# Fitting a nanobody to a bacterial cupin domain

An isoleucine on a surface loop, ringed by hydrophobic side chains of the starting nanobody, was the landmark of this binding site. It belongs to the target, a bacterial (S)-ureidoglycine aminohydrolase cupin domain-containing protein. All structures and effects described here came from computation, and none was measured in an experiment.

Target sequence: MQEQNLLLANHCLAAASLALDYHDLPAAQTIAGQPRVGTALLGSLGGCNIGVWEMSPSISTDVESDEFFIVLFGDATVSFADGSPELQLSAGSVGHLRAGTATTWTVRQTLRKVYIA

Starting nanobody: QVQLVESGGGSVQAGGSLRLSCAASGSTSSIRVLGWFRQAPGKEREGVAALDLKYGTEYYADSVKGRFTVSLDNAKNTVYLQMNSLKPEDTALYYCAAFARNKGGRSTILLYRYWGQGTQVTVSA

Folding the sequences together gives this model.
């Protein structure tokens, strides 16, 4: 077993308060502040990974992979290179990111989401 | 299209203060973020402090929170970094940076990055 699933079958956990593994984004992705990303893999189902992701207040860039997400808390805007309208994210937002899309994440309050990718 | 000129670096003893200035000129109307990065010898460049001009949000690295303050004089197109309670680990080359969108384009992604030449800050024990 190379990876550990935090959420066993027929169990639940409180995703909003879950302890995460943190790392800083590299300087090449950083526009403002010190973007610190927390992650935890919850498990896999149907070929998808389900996990928790969090980012501290900052502005950063990324190239996205295919994912759906549900925002647990926070305040952020996602901007897209392809001209798509910006996403305004807050608790309860459900979003879809297409693989290969270049983005800017403007995080004003720590944003935590559950993702399916 | 954007030029950034830093000033205000120098040598101080630990506990001292310095104020860095960065004058922005050229095509400045598309600038969204103005701020400061630093690089110590043998280390990766890191973000220090920045101001988001659209939302007014100030951002700081954890290591400088409570000690450094970023501010803007809009009339002079000048961003400042007030550095108080300086420590030897703050010794670095400090760069002004500006991040901008393509003016006239539909995208709001911050594609354009502009850097100053850097100003040295040295903090002795």
């Amino acid at each position: 077993m190379q990876e550990q699933n935090l959420l066993l079958a027929n169990h639940c956990l409180a995703a909003a308060s879950l302890a995460l593994d943190y790392h800083d984004l590299p300087a090449a992705q950083t526009i403002a502040g010190q973007p610190r990303v927390g992650t935890a893999l919850l498990g896999s189902l149907g070929g998808c990974n389900i996990g928790v992701w969090e980012m501290s207040p900052s502005i950063s860039t990324d190239v996205e992979s295919d994912e759906f997400f549900i925002v647990l808390f926070g305040d952020a805007t996602v901007s897209f290179a392809d001209g798509s309208p910006e996403l305004q994210l807050s608790a309860g937002s459900v979003g879809h990111l297409r693989a290969g899309t270049a983005t800017t994440w403007t995080v004003r309050q720590t944003l935590r989401k559950v993702y399916i990718a | 299209q954007v030029q950034l000129v830093e000033s205000g670096g120098g040598s101080v003893q630990a506990g001292g203060s310095l104020r860095l200035s960065c004058a922005a000129s050229g095509s400045t109307s598309s600038i969204r973020v103005l701020g400061w990065f630093r690089q110590a010898p043998g280390k990766e460049r890191e973000g220090v402090a920045a101001l988001d001009l659209k939302y007014g949000t100030e951002y700081y690295a954890d290591s400088v929170k409570g000690r450094f303050t970023v501010s803007l004089d809009n009339a002079k197109n000048t961003v400042y970094l007030q550095m108080n309670s300086l420590k030897p680990e703050d010794t670095a080359l400090y760069y002004c940076a500006a991040f901008a969108r393509n003016k006239g384009g539909r995208s709001t992604i911050l594609l354009y990055r502009y850097w100053g030449q850097g100003t040295q800050v040295t903090v002795s024990a």

Residues are numbered sequentially along each chain, not by an antibody scheme. In the starting model, that isoleucine, target I31, met binder V33, F37, F99 and L110. The binder's CDR2 lay against target A32 and P57 to I59, while CDR3 reached target S79 to A81. Each variant was made from the best design so far and compared with it.

## Aromatic rings beside the isoleucine loop

Y59L, in CDR2, was predicted to be very harmful. The tyrosine had rested against target A32, G33, P57, S58 and I59 and hydrogen-bonded to the backbone of target V107. With leucine, the nanobody could not be placed reliably, which suggests that a branched aliphatic group was a poor substitute for the broad ring.

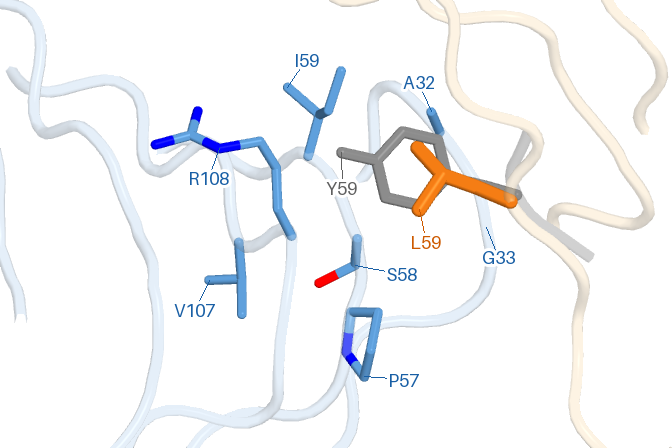
Binder Y59L near target A32, P57, I59 and V107, with the old side chain in gray, the new one in orange and target residues in blue. Each close-up shows one of several predicted models, with close polar atoms joined by dashes; the text follows the consensus of the predictions, so the two can differ.

F99S, in CDR3, gave a large predicted loss. The phenylalanine had leaned on target I31, and the serine variant had no dependable binding mode. A small polar side chain probably left the greasy isoleucine poorly covered.

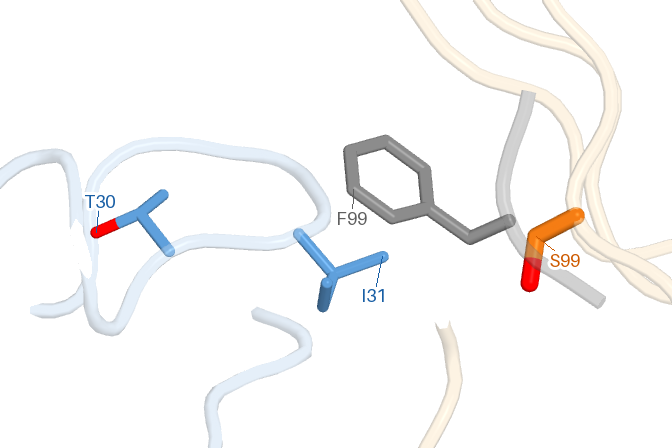
Binder F99S beside target T30 and I31.

## The middle of CDR3

I109Y was predicted to be harmful. The isoleucine had touched target F80, A81, A102 and T103. Tyrosine kept these neighbors and added target S79, while binder S107 lost its contact with target A81. Reaching more of the target did not make a better design, and the starting sequence remained the reference.

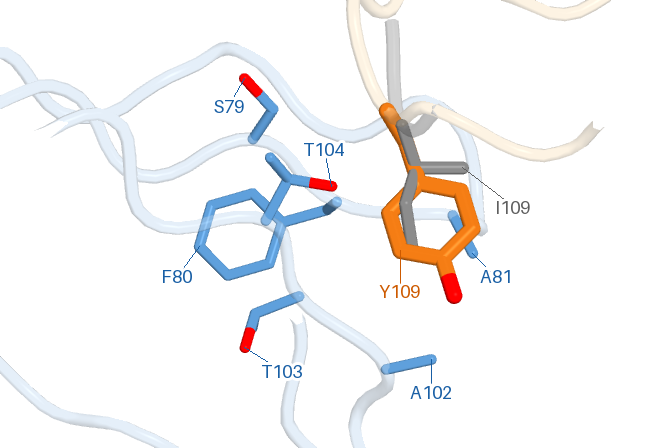
Binder I109Y among target S79, F80, A81, A102 and T103.

G105R brought a predicted gain and was carried forward. Neither glycine nor arginine made a lasting contact with the target, so the contacts do not explain the result, although replacing a flexible glycine may have changed the loop's preferred shape. Binder S107 again parted from target A81, making that loss a doubtful explanation for the previous variant.

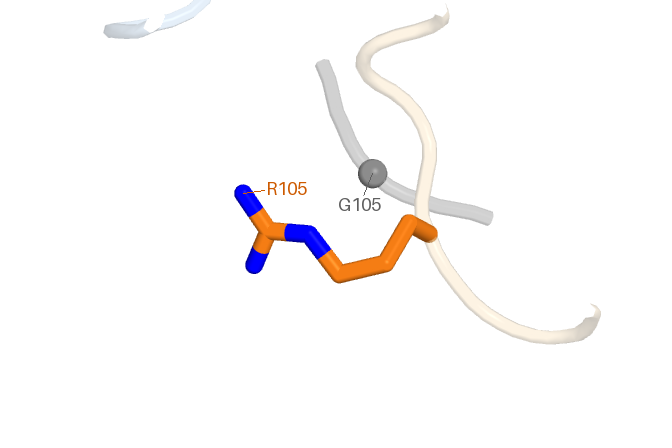
Binder G105R, with no target residue near enough to be drawn.

## CDR2 and CDR1 facing the target's strands

D52Y, in CDR2 of the design now carrying R105, produced a large predicted loss. The aspartate had sat against target I59, whereas tyrosine left the arrangement of the complex uncertain. An aromatic ring can suit a neighboring isoleucine, but there may have been no room for one here.

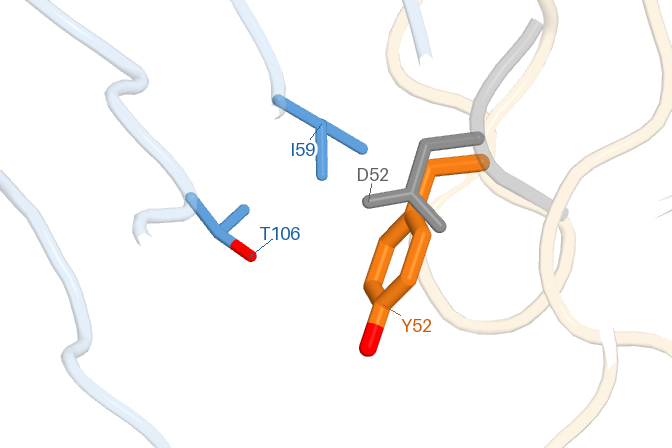
Binder D52Y next to target I59 and T106.

D52G was predicted to be very harmful as well. Glycine removed the side chain that had met target I59, and no convincing complex emerged. Since both enlarging and deleting the side chain were costly, aspartate's particular size or polarity probably helped CDR2 fit.

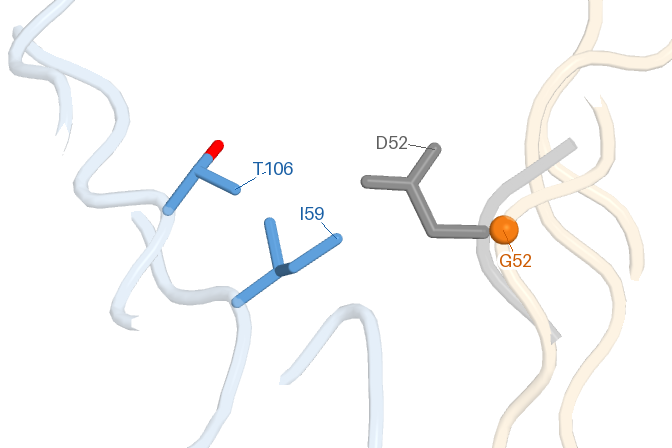
Binder D52G laid onto the earlier design's pose, near target I59 and T106.

R32K, in CDR1, led to a large predicted loss. Arginine had formed a hydrogen bond with target T106, and the lysine variant found no reliable position on the target. The positive charge was preserved, so the important feature was probably arginine's longer reach or its flat, hydrogen-bonding guanidinium group.

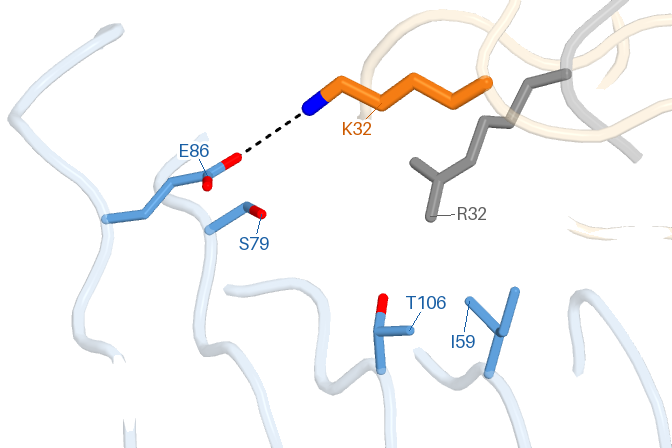
Binder R32K with target I59, S79, E86 and T106.

V33T, at the next CDR1 position, was predicted to be harmful. Both valine and threonine lay against target I31. They have nearly the same shape, but threonine trades a methyl group for a hydroxyl, which was probably a poorer partner for a hydrocarbon surface. A contact can survive while its chemistry gets worse.

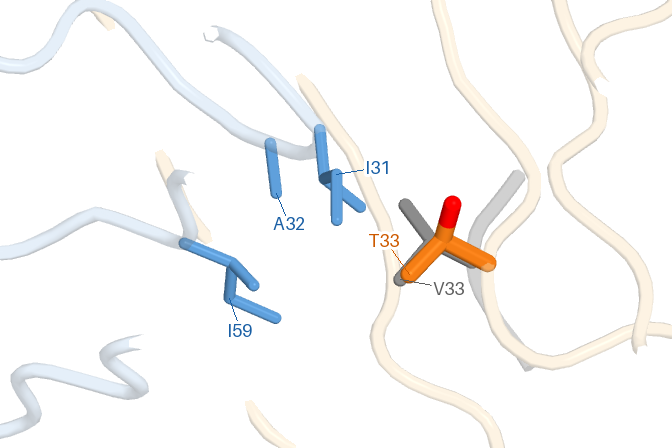
Binder V33T near target I31, A32 and I59.

## Along the target loop from A27 to A32

R113L, toward the end of CDR3, came with a large predicted loss. In the best design so far, the arginine donated hydrogen bonds to the backbone of target A27 and T30. A leucine side chain cannot make such bonds, and the variant could not be docked with any certainty.

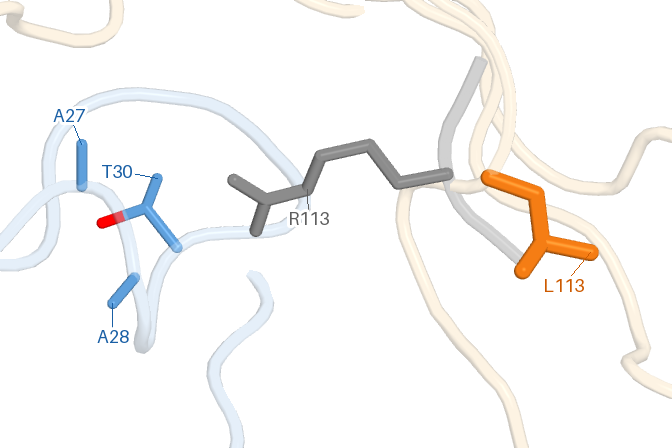
Binder R113L laid onto the earlier design's pose, beside target A27, A28 and T30.

R113I was likewise predicted to be very harmful. Isoleucine also offered no donor to the backbone of target A27 and T30, and the binding mode was again unresolved. Together, these variants suggest that this edge of the site called for a long polar side chain able to reach carbonyl oxygens.

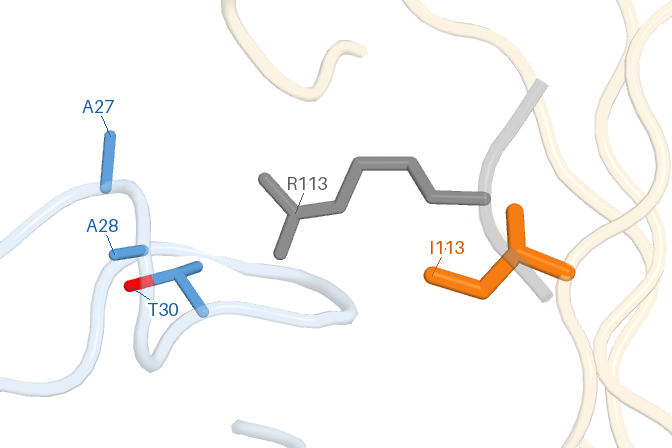
Binder R113I beside target A27, A28 and T30.

Y59S, back in CDR2, caused a large predicted loss. In the best design so far, the tyrosine covered target A32, P57, S58 and I59, and with serine no trustworthy complex was obtained. Neither a small hydroxyl-bearing residue nor the earlier leucine could replace it, which points to the ring as the likely requirement.

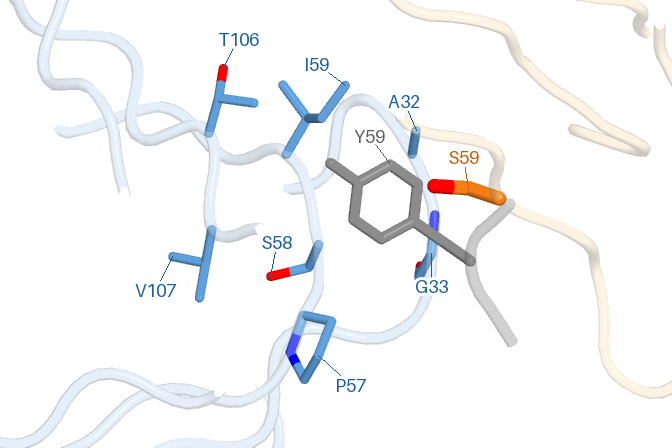
Binder Y59S with target A32, P57, S58 and I59.

## CDR3 between target I31 and A81

I109M was predicted to be harmless, though no improvement, and was not kept. Isoleucine had by now been touching target S79, F80, A81 and T103, whereas methionine touched only F80. That so much packing could go with little effect suggests that the interface depended only loosely on this side chain.

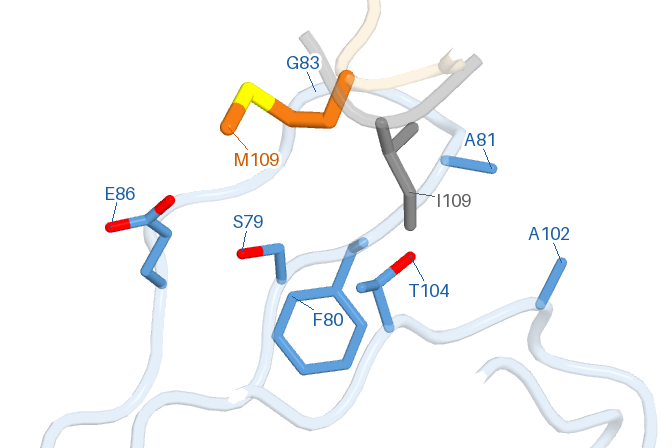
Binder I109M near target S79, F80 and A81.

Y112D was predicted to be helpful, and it joined G105R in the best design so far. Neither the tyrosine nor the aspartate engaged the target consistently, and binder I109 lost its packing against target A81. The contacts give no reason for the gain, though an indirect effect on the shape of CDR3 is possible.

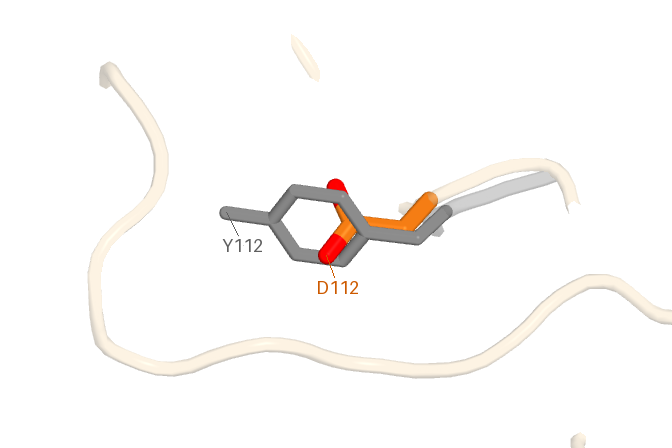
Binder Y112D, with no target residue close enough to appear.

L110Q made essentially no predicted difference, so leucine stayed. Although L110 had met target I31 and T104 in the starting model, it now lay against target A81. Glutamine did the same, and binder I109 regained a contact with target F80. In this setting, position 110 apparently did not need a hydrophobic side chain.

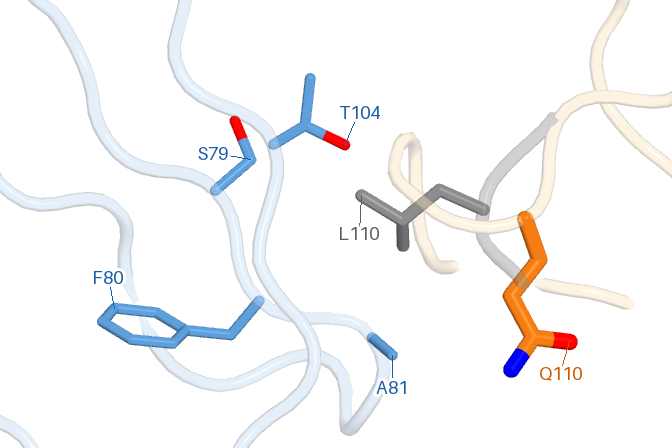
Binder L110Q with target S79, F80, A81 and T104.

F99Y resulted in a large predicted loss. The ring still rested on target I31, and the tyrosine added a hydrogen bond to the backbone of target T30, but binder R113 lost its own bond to that backbone. The hydroxyl may have competed with the arginine, so that a new bond came at the expense of a more useful one. With serine also disfavored, a plain nonpolar ring seemed the best fit.

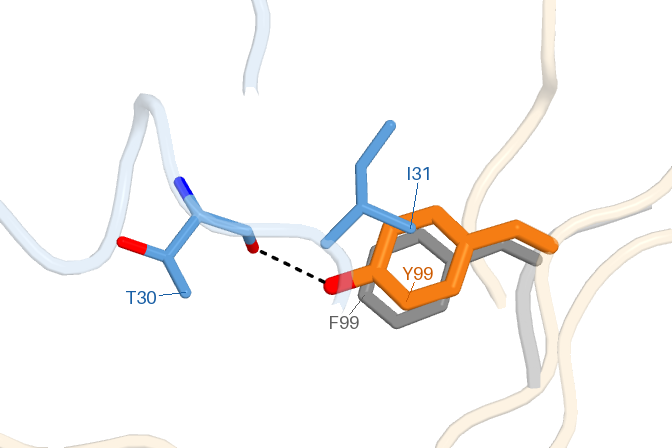
Binder F99Y beside target T30 and I31.

I109F was predicted to be harmless but offered no gain, and it was not adopted. Isoleucine now only grazed target A81. Phenylalanine settled against target S79, while binder S107 recovered its contact with target A81 and its hydrogen bond to the backbone of target F80. Since a ring was tolerated, the earlier loss with tyrosine may have come from its hydroxyl, although that variant had a different parent.

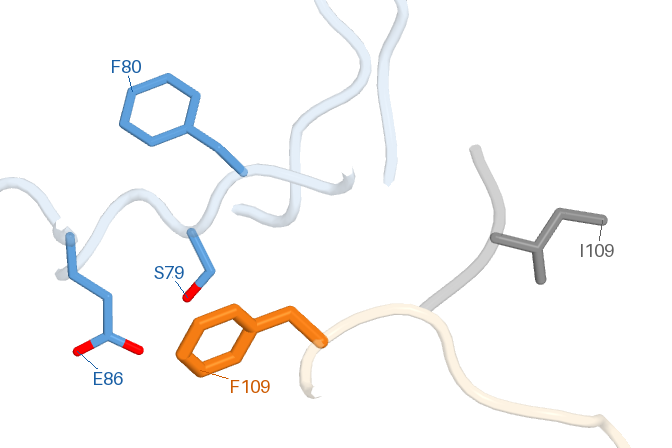
Binder I109F near target S79, F80 and E86, with the old binder laid onto the new pose.

L111W gave a predicted gain and was carried forward with G105R/Y112D. Leucine had scarcely reached target I31, whereas tryptophan pressed against both I31 and target T104 and formed a hydrogen bond with the threonine. The indole probably suited this mixed patch because it combines a broad nonpolar face with an NH donor. The framework contacts shifted too: binder F37 met target A27, and the backbone of binder G47 replaced binder E46 as a hydrogen-bond partner of target Q34.

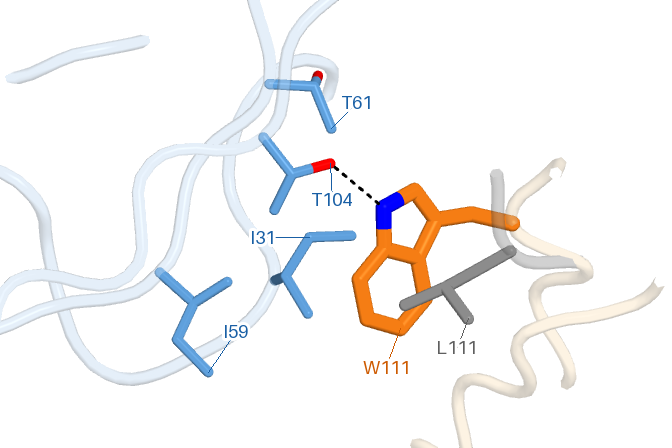
Binder L111W among target I31, I59, T61 and T104.

W111T was predicted to be very harmful, and tryptophan was retained. Threonine kept no stable hold on target I31 or T104, the framework shifts were reversed, and binder R113 lost its bond to the backbone of target T30. Binder F37 regained target I31 and binder Y59 again bonded to the backbone of target V107, but these contacts did not compensate. Threonine can donate a hydrogen bond, yet it was probably too short to span the gap.

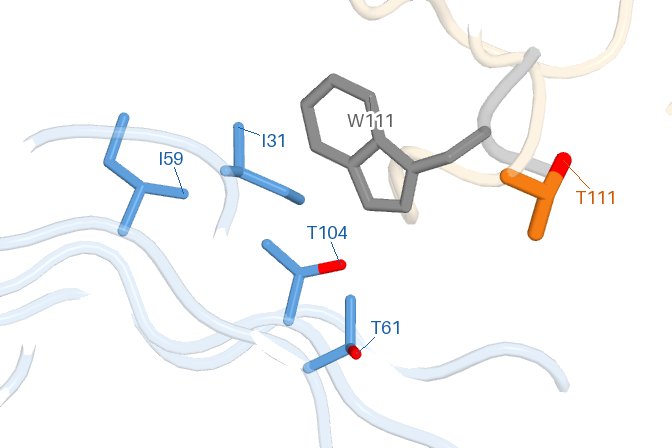
Binder W111T among target I31, I59, T61 and T104.

## The interface as a whole

The best design overall was G105R/L111W/Y112D, with all its substitutions in CDR3. It showed a large predicted gain over the starting nanobody, and its interface was modelled with confidence.

Final nanobody: QVQLVESGGGSVQAGGSLRLSCAASGSTSSIRVLGWFRQAPGKEREGVAALDLKYGTEYYADSVKGRFTVSLDNAKNTVYLQMNSLKPEDTALYYCAAFARNKGRRSTILWDRYWGQGTQVTVSA

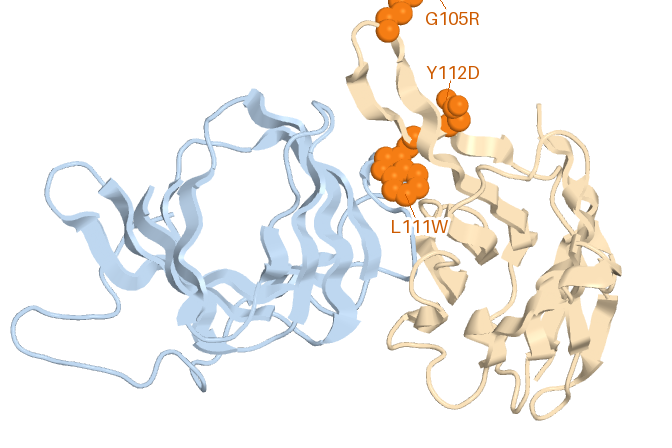
The whole final complex, with the target in pale blue, the binder in pale orange and the side chains of G105R/L111W/Y112D as orange spheres.

The predictions favored a binder that surrounds target I31 with nonpolar surface: valine at position 33, phenylalanine at 99, and a tryptophan at 111 that also hydrogen-bonds to target T104. Around this center, they favored a tyrosine at binder position 59 spread over target A32 and P57 to I59, and an aspartate at 52 beside target I59. Arginines were preferred at binder positions 32 and 113, bonding respectively to target T106 and to the target backbone around A28 and T30. Binder R105 and D112 were also favored, for reasons the contacts did not reveal.

There was more freedom near target S79 to A81, where binder position 109 accepted methionine or phenylalanine and position 110 accepted glutamine. The predictions argued against adding a hydroxyl at binder positions 33, 99 or 109, giving up the rings at 59, 99 or 111, and greatly changing the size of residue 52. They also disfavored lysine in place of binder R32 and aliphatic side chains in place of binder R113.